User: What surface of the endoribonuclease YbeY from Candidatus Pelagibacterales does this 92-residue minibinder cover?

Target: MIKTNILIDNNIWFNRIKNPNDYFKKKLIKLSKVMPKLKKKYEISILLSSSKEIKELNKKFRKKNKVSDVLSFPFWDELNPKIFKNDKIYLGDIAICFEVINGRAKNKNFKLEFDKAWVHGFLHLLGYDHNNEKNYKKMNNLEKKIINFI

Starting binder: GFDFSFSGGSPERMKMAKEFLQSPEGQELIDVLKEVLSEKNYNEVVELLKHGVSSGLVGAYLKILDEYKKATKEQKAKIEQLLDKMHNALNQ

In silico complex, binder last:
């Protein structure tokens, strides 16, 4: 089970995603089915963000493994059983830029481009990366599987 | 520093953040941050906390600081655990 906490930088997001909490509830139920190894209760924060906020975050954090206009901020240095004495694991934050997603979709399929962005960010929170060719192909294949199913 | 006037923090969330920081757990977080960080970086991190910035972003900011990288495993684990408690307090 994956719980989301939504922080919205700008109300313009509601023009494309009318009810973000309900949207993620439905999508994450399906994601949990395609990723059955996610046995624990997870929690993430989704920052529905803007170009201005993303630019400040990029300026401050110097992206290294971020090639998309989504930013991922894993919370724990490592997922260690000693850290998780509660049932719930806070994985961290995903910041998503409205203007990039909206421009990429060009009035066609905003939700598809949005799903690609947050799924990519979610996999980074789980420790997937693309620091070499093998890892890139593995992560990319999983992303495609998730997107086709959810 | 960050300009978080646009980070989506509401006045209500900022009030909850300040209330947490006054709690025993919040004071414990303050104390360990003082142990680890220089006064300049400590002040900036505390401002992020007061503004109700997501614990994920605060944690990420800490990880790029050389002072935090040099902290002991015990200090880092304590900070992470207290930030997680703050997350729970702000997001119920």
């Amino acid at each position: 089970m994956i719980k989301t906490n939504i922080l919205i930088d700008n109300n313009i997001w509601f023009n494309r995603i009318k009810n973000p909490n309900d949207y993620f509830k439905k999508k994450l139920i399906k994601l949990s089915k395609v990723m059955p190894k996610l046995k624990k209760k997870y929690e993430i924060s989704i920052l529905l963000s803007s170009s201005k906020e993303i630019k400040e975050l990029n300026k401050k954090f110097r992206k290294k493994n971020k090639v998309s206009d989504v930013l991922s901020f894993p919370f724990w240095d490592e997922l260690n059983p000693k850290i998780f004495k509660n049932d719930k694991i806070y994985l961290g934050d995903i910041a998503i830029c409205f203007e990039v997603i909206n421009g990429r979709a060009k009035n066609k399929n905003f939700k598809l481009e949005f799903d690609k962005a947050w799924v990519h960010g979610f996999l980074h929170l789980l420790g997937y990366d693309h620091n070499n060719e093998k890892n890139y192909k593995k992560m990319n294949n999983l992303e495609k599987k998730i997107i086709n199913f959810i | 520093g960050f300009d978080f006037s646009f980070s989506g923090g509401s006045p209500e969330r900022m009030k909850m953040a300040k209330e947490f920081l006054q709690s025993p757990e919040g004071q414990e977080l303050i104390d360990v941050l003082k142990e680890v960080l220089s006064e300049k970086n400590y002040n900036e991190v505390v401002e992020l906390l007061k503004h109700g910035v997501s614990s994920g972003l605060v944690g990420a900011y800490l990880k790029i600081l050389d002072e935090y990288k040099k902290a002991t495993k015990e200090q880092k684990a304590k900070i992470e655990q207290l930030l997680d408690k703050m997350h729970n307090a702000l997001n119920q």

Advisor: It covers several strands, a neighbouring helix and a loop. The target's Leu57, Phe61, Phe73, Phe75 and Tyr90 form a largely hydrophobic surface, with charges from Lys60, Asp77 and Asp93. All structures and binding effects described here are computed predictions rather than experimental results.

User: What does Leu57→Ile/Glu80→Lys do to the binder?

Advisor: It is predicted to strengthen binding and becomes the baseline. In helix 4, Ile57 trades the target's Leu47 for Phe61 and adds a backbone hydrogen bond to Asp93. In helix 6, Lys80 forms a salt bridge with target Asp77, where glutamate places like charges together. That relief plausibly helps, though neither substitution is tested alone.

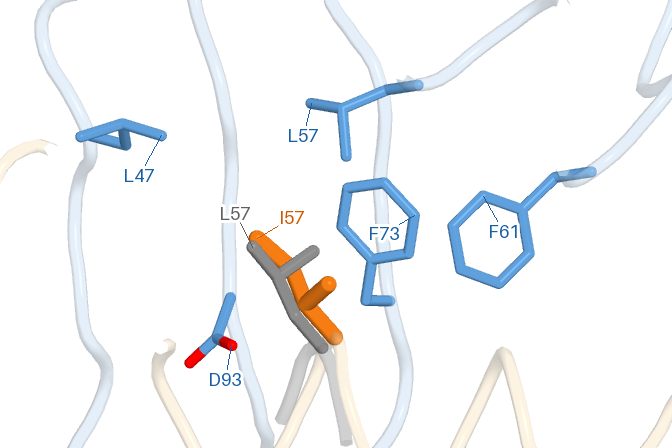
Leu57→Ile, with the old side chain gray, the new one orange, and target Leu47, Leu57, Phe61, Phe73 and Asp93 blue. Only one of the repeated predictions is pictured each time, with dashes for its possible hydrogen bonds; the text follows the consensus of the predictions, so the two can differ.

User: How about Phe6→Gln/Ser55→Phe?

Advisor: The modelled interaction gets much weaker, with no reliable placement of the binder. In the baseline, loop residue Phe6 rests against target Glu53 and Leu57, and Ser55 in helix 4 against target Phe75 and Tyr90. Lost hydrophobic packing or added bulk could be responsible.

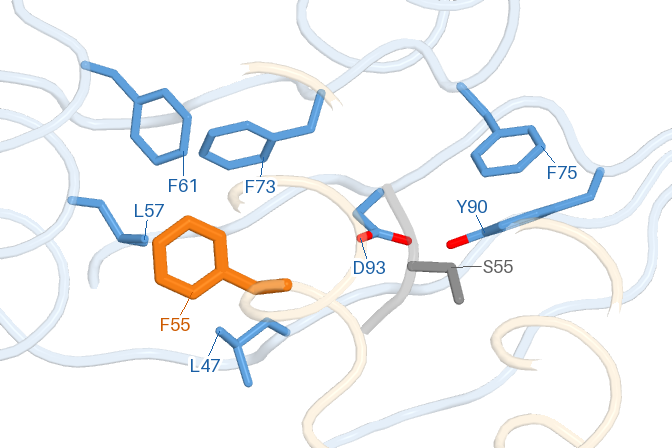
Ser55→Phe overlaid on the earlier pose, near target Phe73, Phe75, Tyr90 and Asp93.

User: And Val32→Ala/Gly56→Ser/Ile57→Leu?

Advisor: This variant is predicted to destabilize the complex greatly, and no convincing arrangement emerges. Val32 in helix 2 has no lasting target contact, but the backbone of Gly56 hydrogen-bonds to target Tyr90 and Asp93. A side chain there may obstruct that close approach, although the reversal at binder position 57 could also contribute.

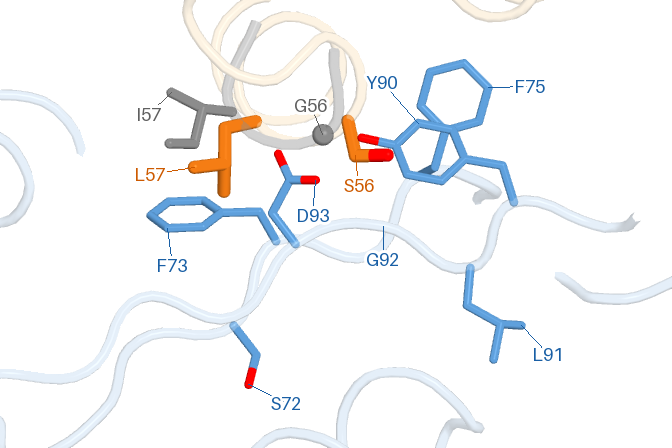
Ile57→Leu/Gly56→Ser overlaid on the earlier pose, beside target Phe73, Tyr90, Gly92 and Asp93.

User: What happens with Ser55→Phe/Gly56→Phe/Lys80→Asp?

Advisor: It is predicted to bind far more weakly, without a dependable pose. Two rings replace small residues next to target Tyr90, and an acid replaces the lysine paired with target Asp77. Crowding and charge repulsion are both reasonable suspects.

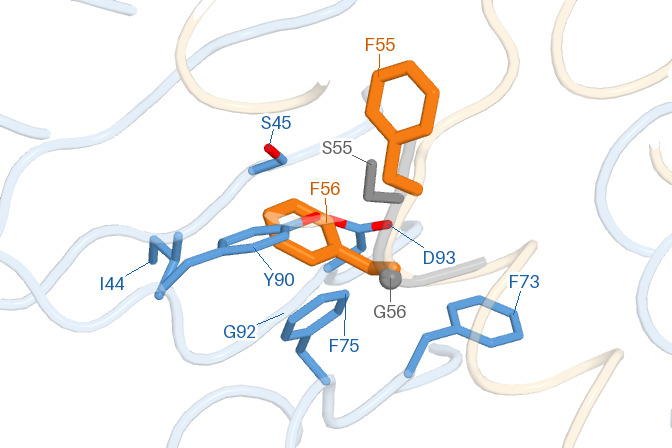
Gly56→Phe/Ser55→Phe overlaid on the earlier pose, with target Phe75, Tyr90, Gly92 and Asp93.

User: What about Ala60→Ser/Tyr61→Phe/Asp84→Tyr?

Advisor: These substitutions are predicted to stabilize the complex and are carried forward. In helix 4, Ser60 keeps alanine's packing against target Phe61 and Phe73 and adds a hydrogen bond to the Pro74 backbone. The binder's Phe61 touches target Lys60 as well as Phe61. In helix 6, Tyr84 reaches target Tyr90 in addition to Phe75, and a ring probably suits that aromatic patch better than an acid. The credit cannot be divided among the three.

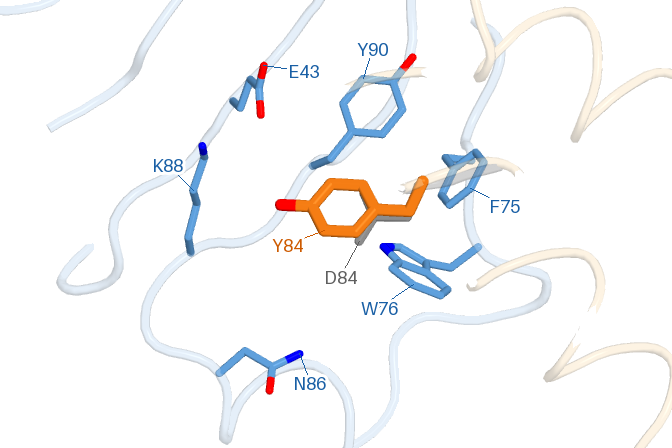
Asp84→Tyr among target Phe75, Trp76, Lys88 and Tyr90.

User: How does Tyr68→Leu/Tyr84→His fare?

Advisor: It is predicted to weaken binding sharply. Leu68 in helix 5 loses tyrosine's hydrogen bond and packing with target Asp77. His84 leaves target Phe75 and Tyr90 and only grazes Lys88. The binder shifts, and its Glu44 loses a salt bridge to target Lys60, suggesting that one or both tyrosines help hold it in place.

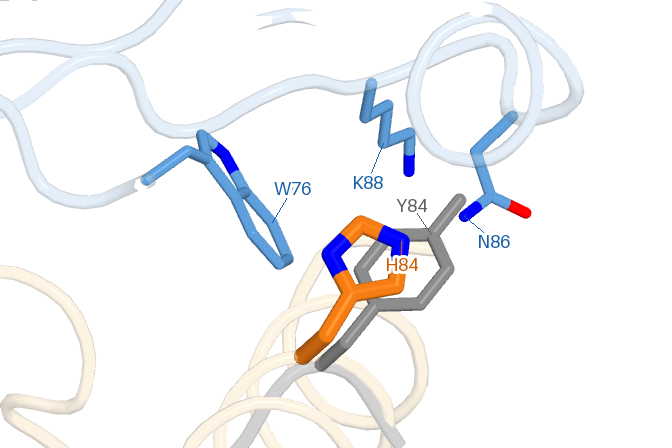
Tyr84→His with the old binder overlaid on the new pose, near target Trp76, Asn86 and Lys88.

User: And His87→Ile/Asn91→Ala?

Advisor: The modelled interaction gets far weaker, and the binder moves. His87 in helix 6 hydrogen-bonds to target Glu43, which isoleucine's side chain cannot do; Ile87 lies against target Asn5 and Tyr90. Loop residue Ala91 still touches target Asn5. New salt bridges from binder Arg13 to target Asp9 and Glu53 apparently do not compensate.

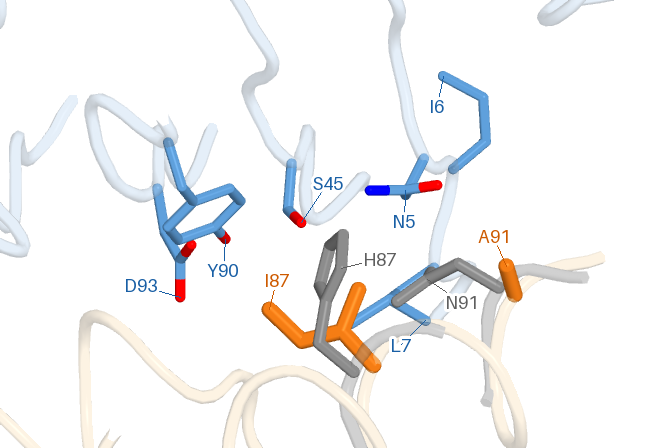
His87→Ile/Asn91→Ala with the old binder overlaid on the new pose, near target Asn5, Leu7 and Tyr90.

User: What does Phe4→Tyr/Ser55→Thr/Ile57→Leu do?

Advisor: It is predicted to destabilize the complex substantially. Loop position 4 has no stable target contact either way, and Thr55 keeps serine's partners. The binder's Leu57 retains isoleucine's contacts and adds target Leu47. The contacts do not explain this loss.

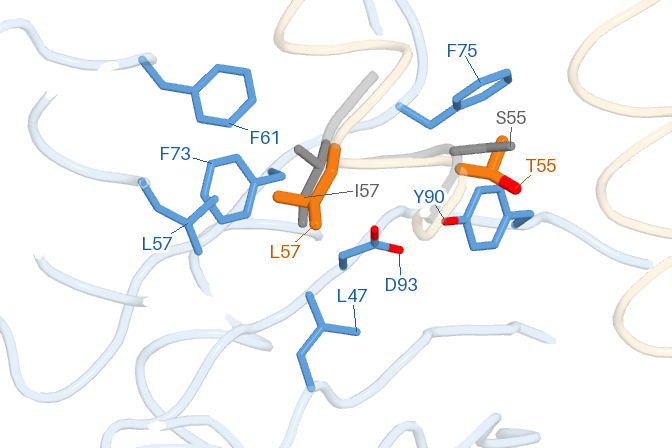
Ile57→Leu/Ser55→Thr against target Leu47, Leu57, Phe61, Phe73, Phe75 and Tyr90.

User: How about Asp3→Met/Arg13→Gln/Tyr68→Asn?

Advisor: This variant is predicted to bind more weakly. Loop position 3 still has no steady partner, while Gln13 in helix 1 only brushes target Leu7, which arginine packs against. Asn68 loses the hold on target Asp77, perhaps because it is too short. The binder's Ser60 also loses its hydrogen bond to target Pro74.

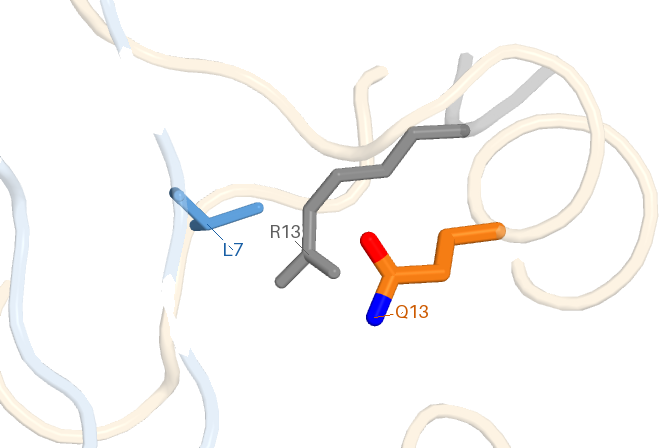
Arg13→Gln beside target Leu7.

User: What about Glu44→Asp/Ser60→Phe?

Advisor: The pair is predicted to weaken binding greatly. Asp44 in helix 3 keeps the charge but loses the salt bridge to target Lys60, probably through shorter reach. Phe60 touches target Phe73 but gives up serine's contact with Phe61 and hydrogen bond to Pro74. A ring may be too large for that space.

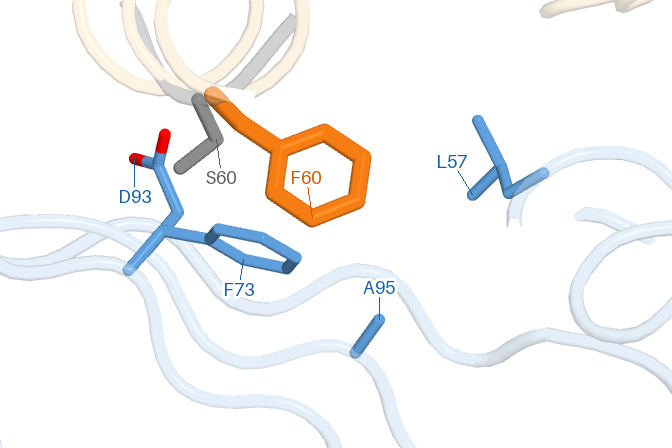
Ser60→Phe with the old binder overlaid on the new pose, near target Leu57, Phe73, Asp93 and Ala95.

User: And Gly56→Ile/Ser60→Lys?

Advisor: The modelled interaction becomes much weaker, and the binder finds no trustworthy position. Both original residues are small and hydrogen-bonded to the target, Gly56 to Tyr90 and Asp93, and Ser60 to Pro74. Larger side chains likely keep helix 4 from settling onto the surface.

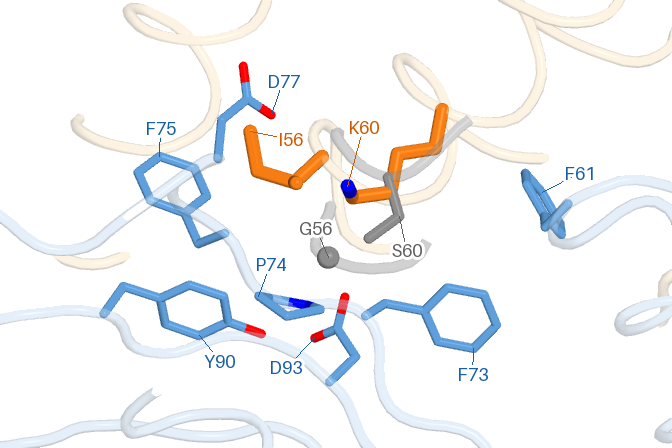
Gly56→Ile/Ser60→Lys with target Phe61, Phe73, Pro74, Tyr90 and Asp93.

User: What happens with Gly56→Arg/Lys80→Leu/His87→Trp?

Advisor: It is predicted to destabilize the complex severely, leaving the pose uncertain. Arginine adds bulk where the binder's backbone meets the target's strands, leucine cannot form a salt bridge with target Asp77, and tryptophan may not reproduce histidine's bond to target Glu43. Any of these could matter.

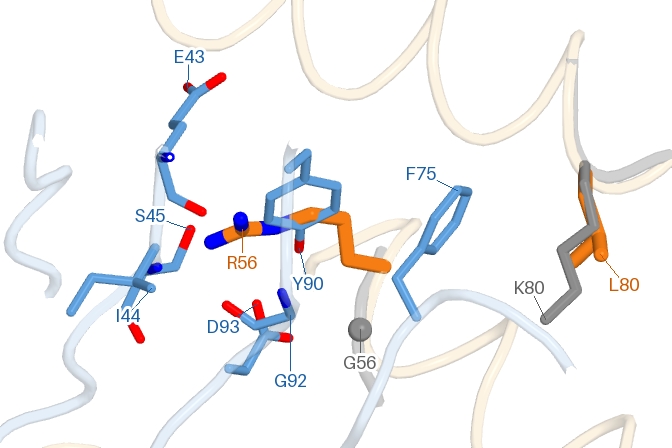
Gly56→Arg/Lys80→Leu overlaid on the earlier pose, with target Glu43, Phe75, Tyr90 and Asp93.

User: How does Leu48→Met/Phe61→Tyr fare?

Advisor: It is predicted to bind more tightly and becomes the baseline. In helix 3, Met48 lightly touches target Lys60, whereas leucine has no steady contact. The restored Tyr61 packs against target Lys60 and Phe61, just as phenylalanine does. Binder Asp3 also comes near the like-charged target Glu56, so the contacts offer little explanation for the gain.

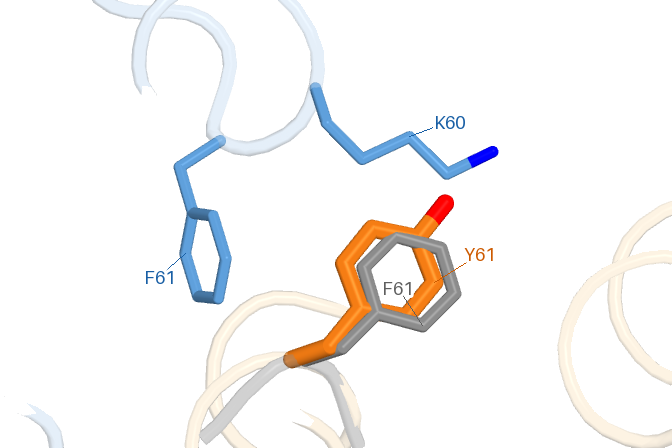
Phe61→Tyr against target Lys60 and Phe61.

User: What about Ser54→Arg/Asn91→Val?

Advisor: These substitutions are predicted to weaken binding by a large margin. Ser54, in the loop before helix 4, hydrogen-bonds to target Asp93. Arginine instead lies against target Leu7 and Leu47, despite a charge that could pair with the aspartate. Val91 scarcely reaches target Asn5, and the binder shifts. A short polar residue seems to fit position 54 better.

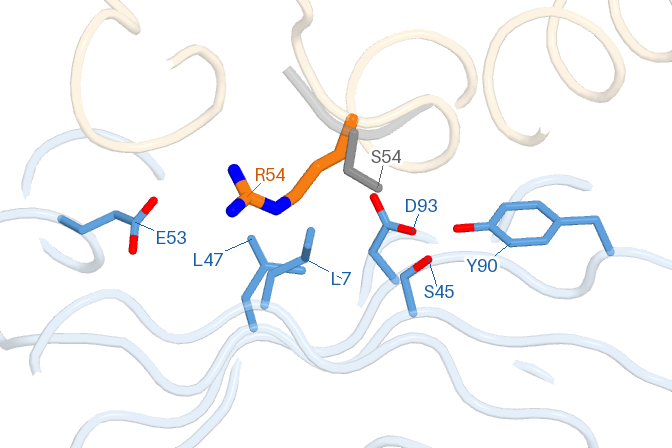
Ser54→Arg near target Leu7, Leu47, Tyr90 and Asp93.

User: And Phe6→Leu/Leu65→Tyr?

Advisor: The modelled interaction gets weaker. Leu6 keeps phenylalanine's contacts with target Glu53 and Leu57 and adds Leu47, while loop residue Tyr65 loses a faint contact with target Arg62. Packing also disappears between binder Glu44 and target Lys60, and between binder Ser55 and target Tyr90, so the cost may be indirect.

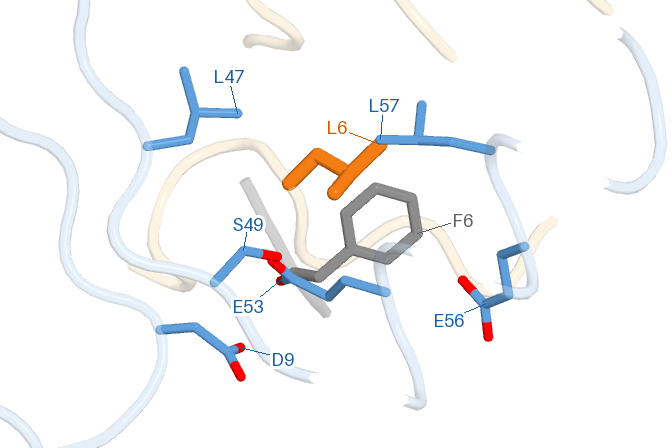
Phe6→Leu near target Leu47, Glu53, Glu56 and Leu57.

User: What does Ser55→Phe/Ser60→Ala/Lys80→Asp do?

Advisor: It is predicted to destabilize the complex. Ala60 lacks the hydroxyl that bonds to target Pro74. Asp80 still touches target Trp76 but loses Phe75 and the Asp77 salt bridge, and binder Tyr68 lets go of Asp77 too. Phe55 retains serine's partners, so a ring there does not necessarily prevent docking. The lost polar contacts are a plausible cause.

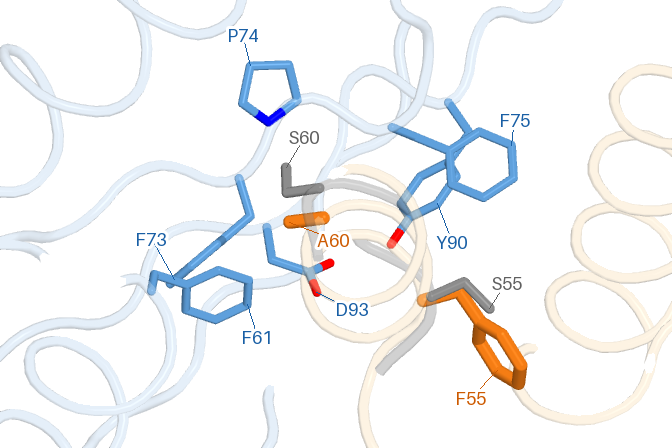
Ser55→Phe/Ser60→Ala with target Phe61, Phe73, Pro74, Phe75 and Tyr90.

User: How about Gly59→Glu/Ile64→Trp?

Advisor: This variant is predicted to bind more weakly. Both helix 4 positions gain contact: Glu59 packs against target Phe75, which glycine only skims, and Trp64 reaches target Arg62 as well as Phe61. However, binder Phe6 loses target Leu57, Ser55 loses target Tyr90, and Tyr68 loses its hydrogen bond to target Asp77. The added bulk may disturb the fit elsewhere.

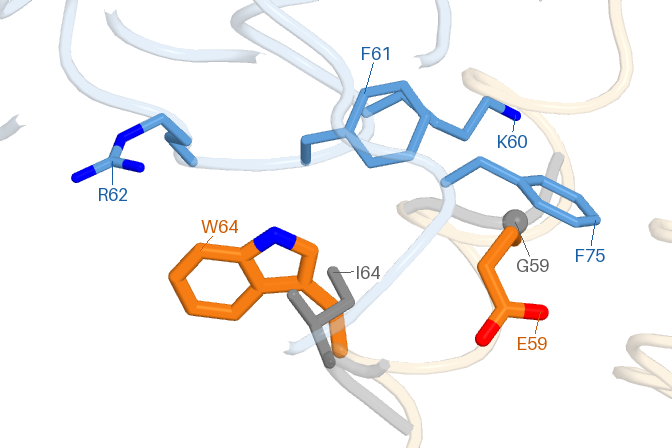
Ile64→Trp/Gly59→Glu with target Lys60, Phe61, Arg62 and Phe75.

User: Which design comes out best overall?

Advisor: The baseline carrying Leu48→Met/Leu57→Ile/Ala60→Ser/Glu80→Lys/Asp84→Tyr, which is predicted to bind far more tightly than the start and has a confidently modelled interface.

Final binder: GFDFSFSGGSPERMKMAKEFLQSPEGQELIDVLKEVLSEKNYNEVVEMLKHGVSSGIVGSYLKILDEYKKATKEQKAKIKQLLYKMHNALNQ

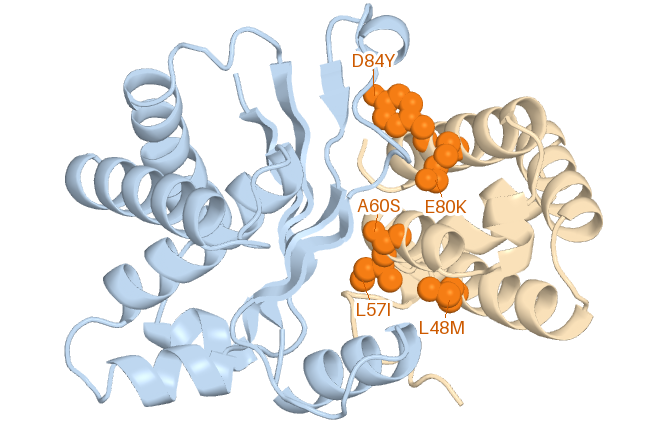
The whole final complex, with the target pale blue, the binder pale orange, and side chains that differ from the start as orange spheres.

User: What does this target want from a binder?

Advisor: The predictions favor a closely seated helix 4. On the binder, that means Ser54 and Gly56 hydrogen-bonding to target Asp93, Ile57 against the hydrophobic patch, a small hydroxyl at 60 for the target's Pro74 backbone, and an aromatic ring at 61. Around that centre, they favor Tyr68 and a positive Lys80 beside target Asp77, Tyr84 on target Phe75 and Tyr90, His87 at target Glu43, and Glu44 reaching target Lys60.

They disfavor any tested replacement of binder Gly56, bulky residues at 54 or 60, an acid at 80, and removing the tyrosines at 68 and 84. Because every variant combines substitutions, these preferences for individual positions remain inferences.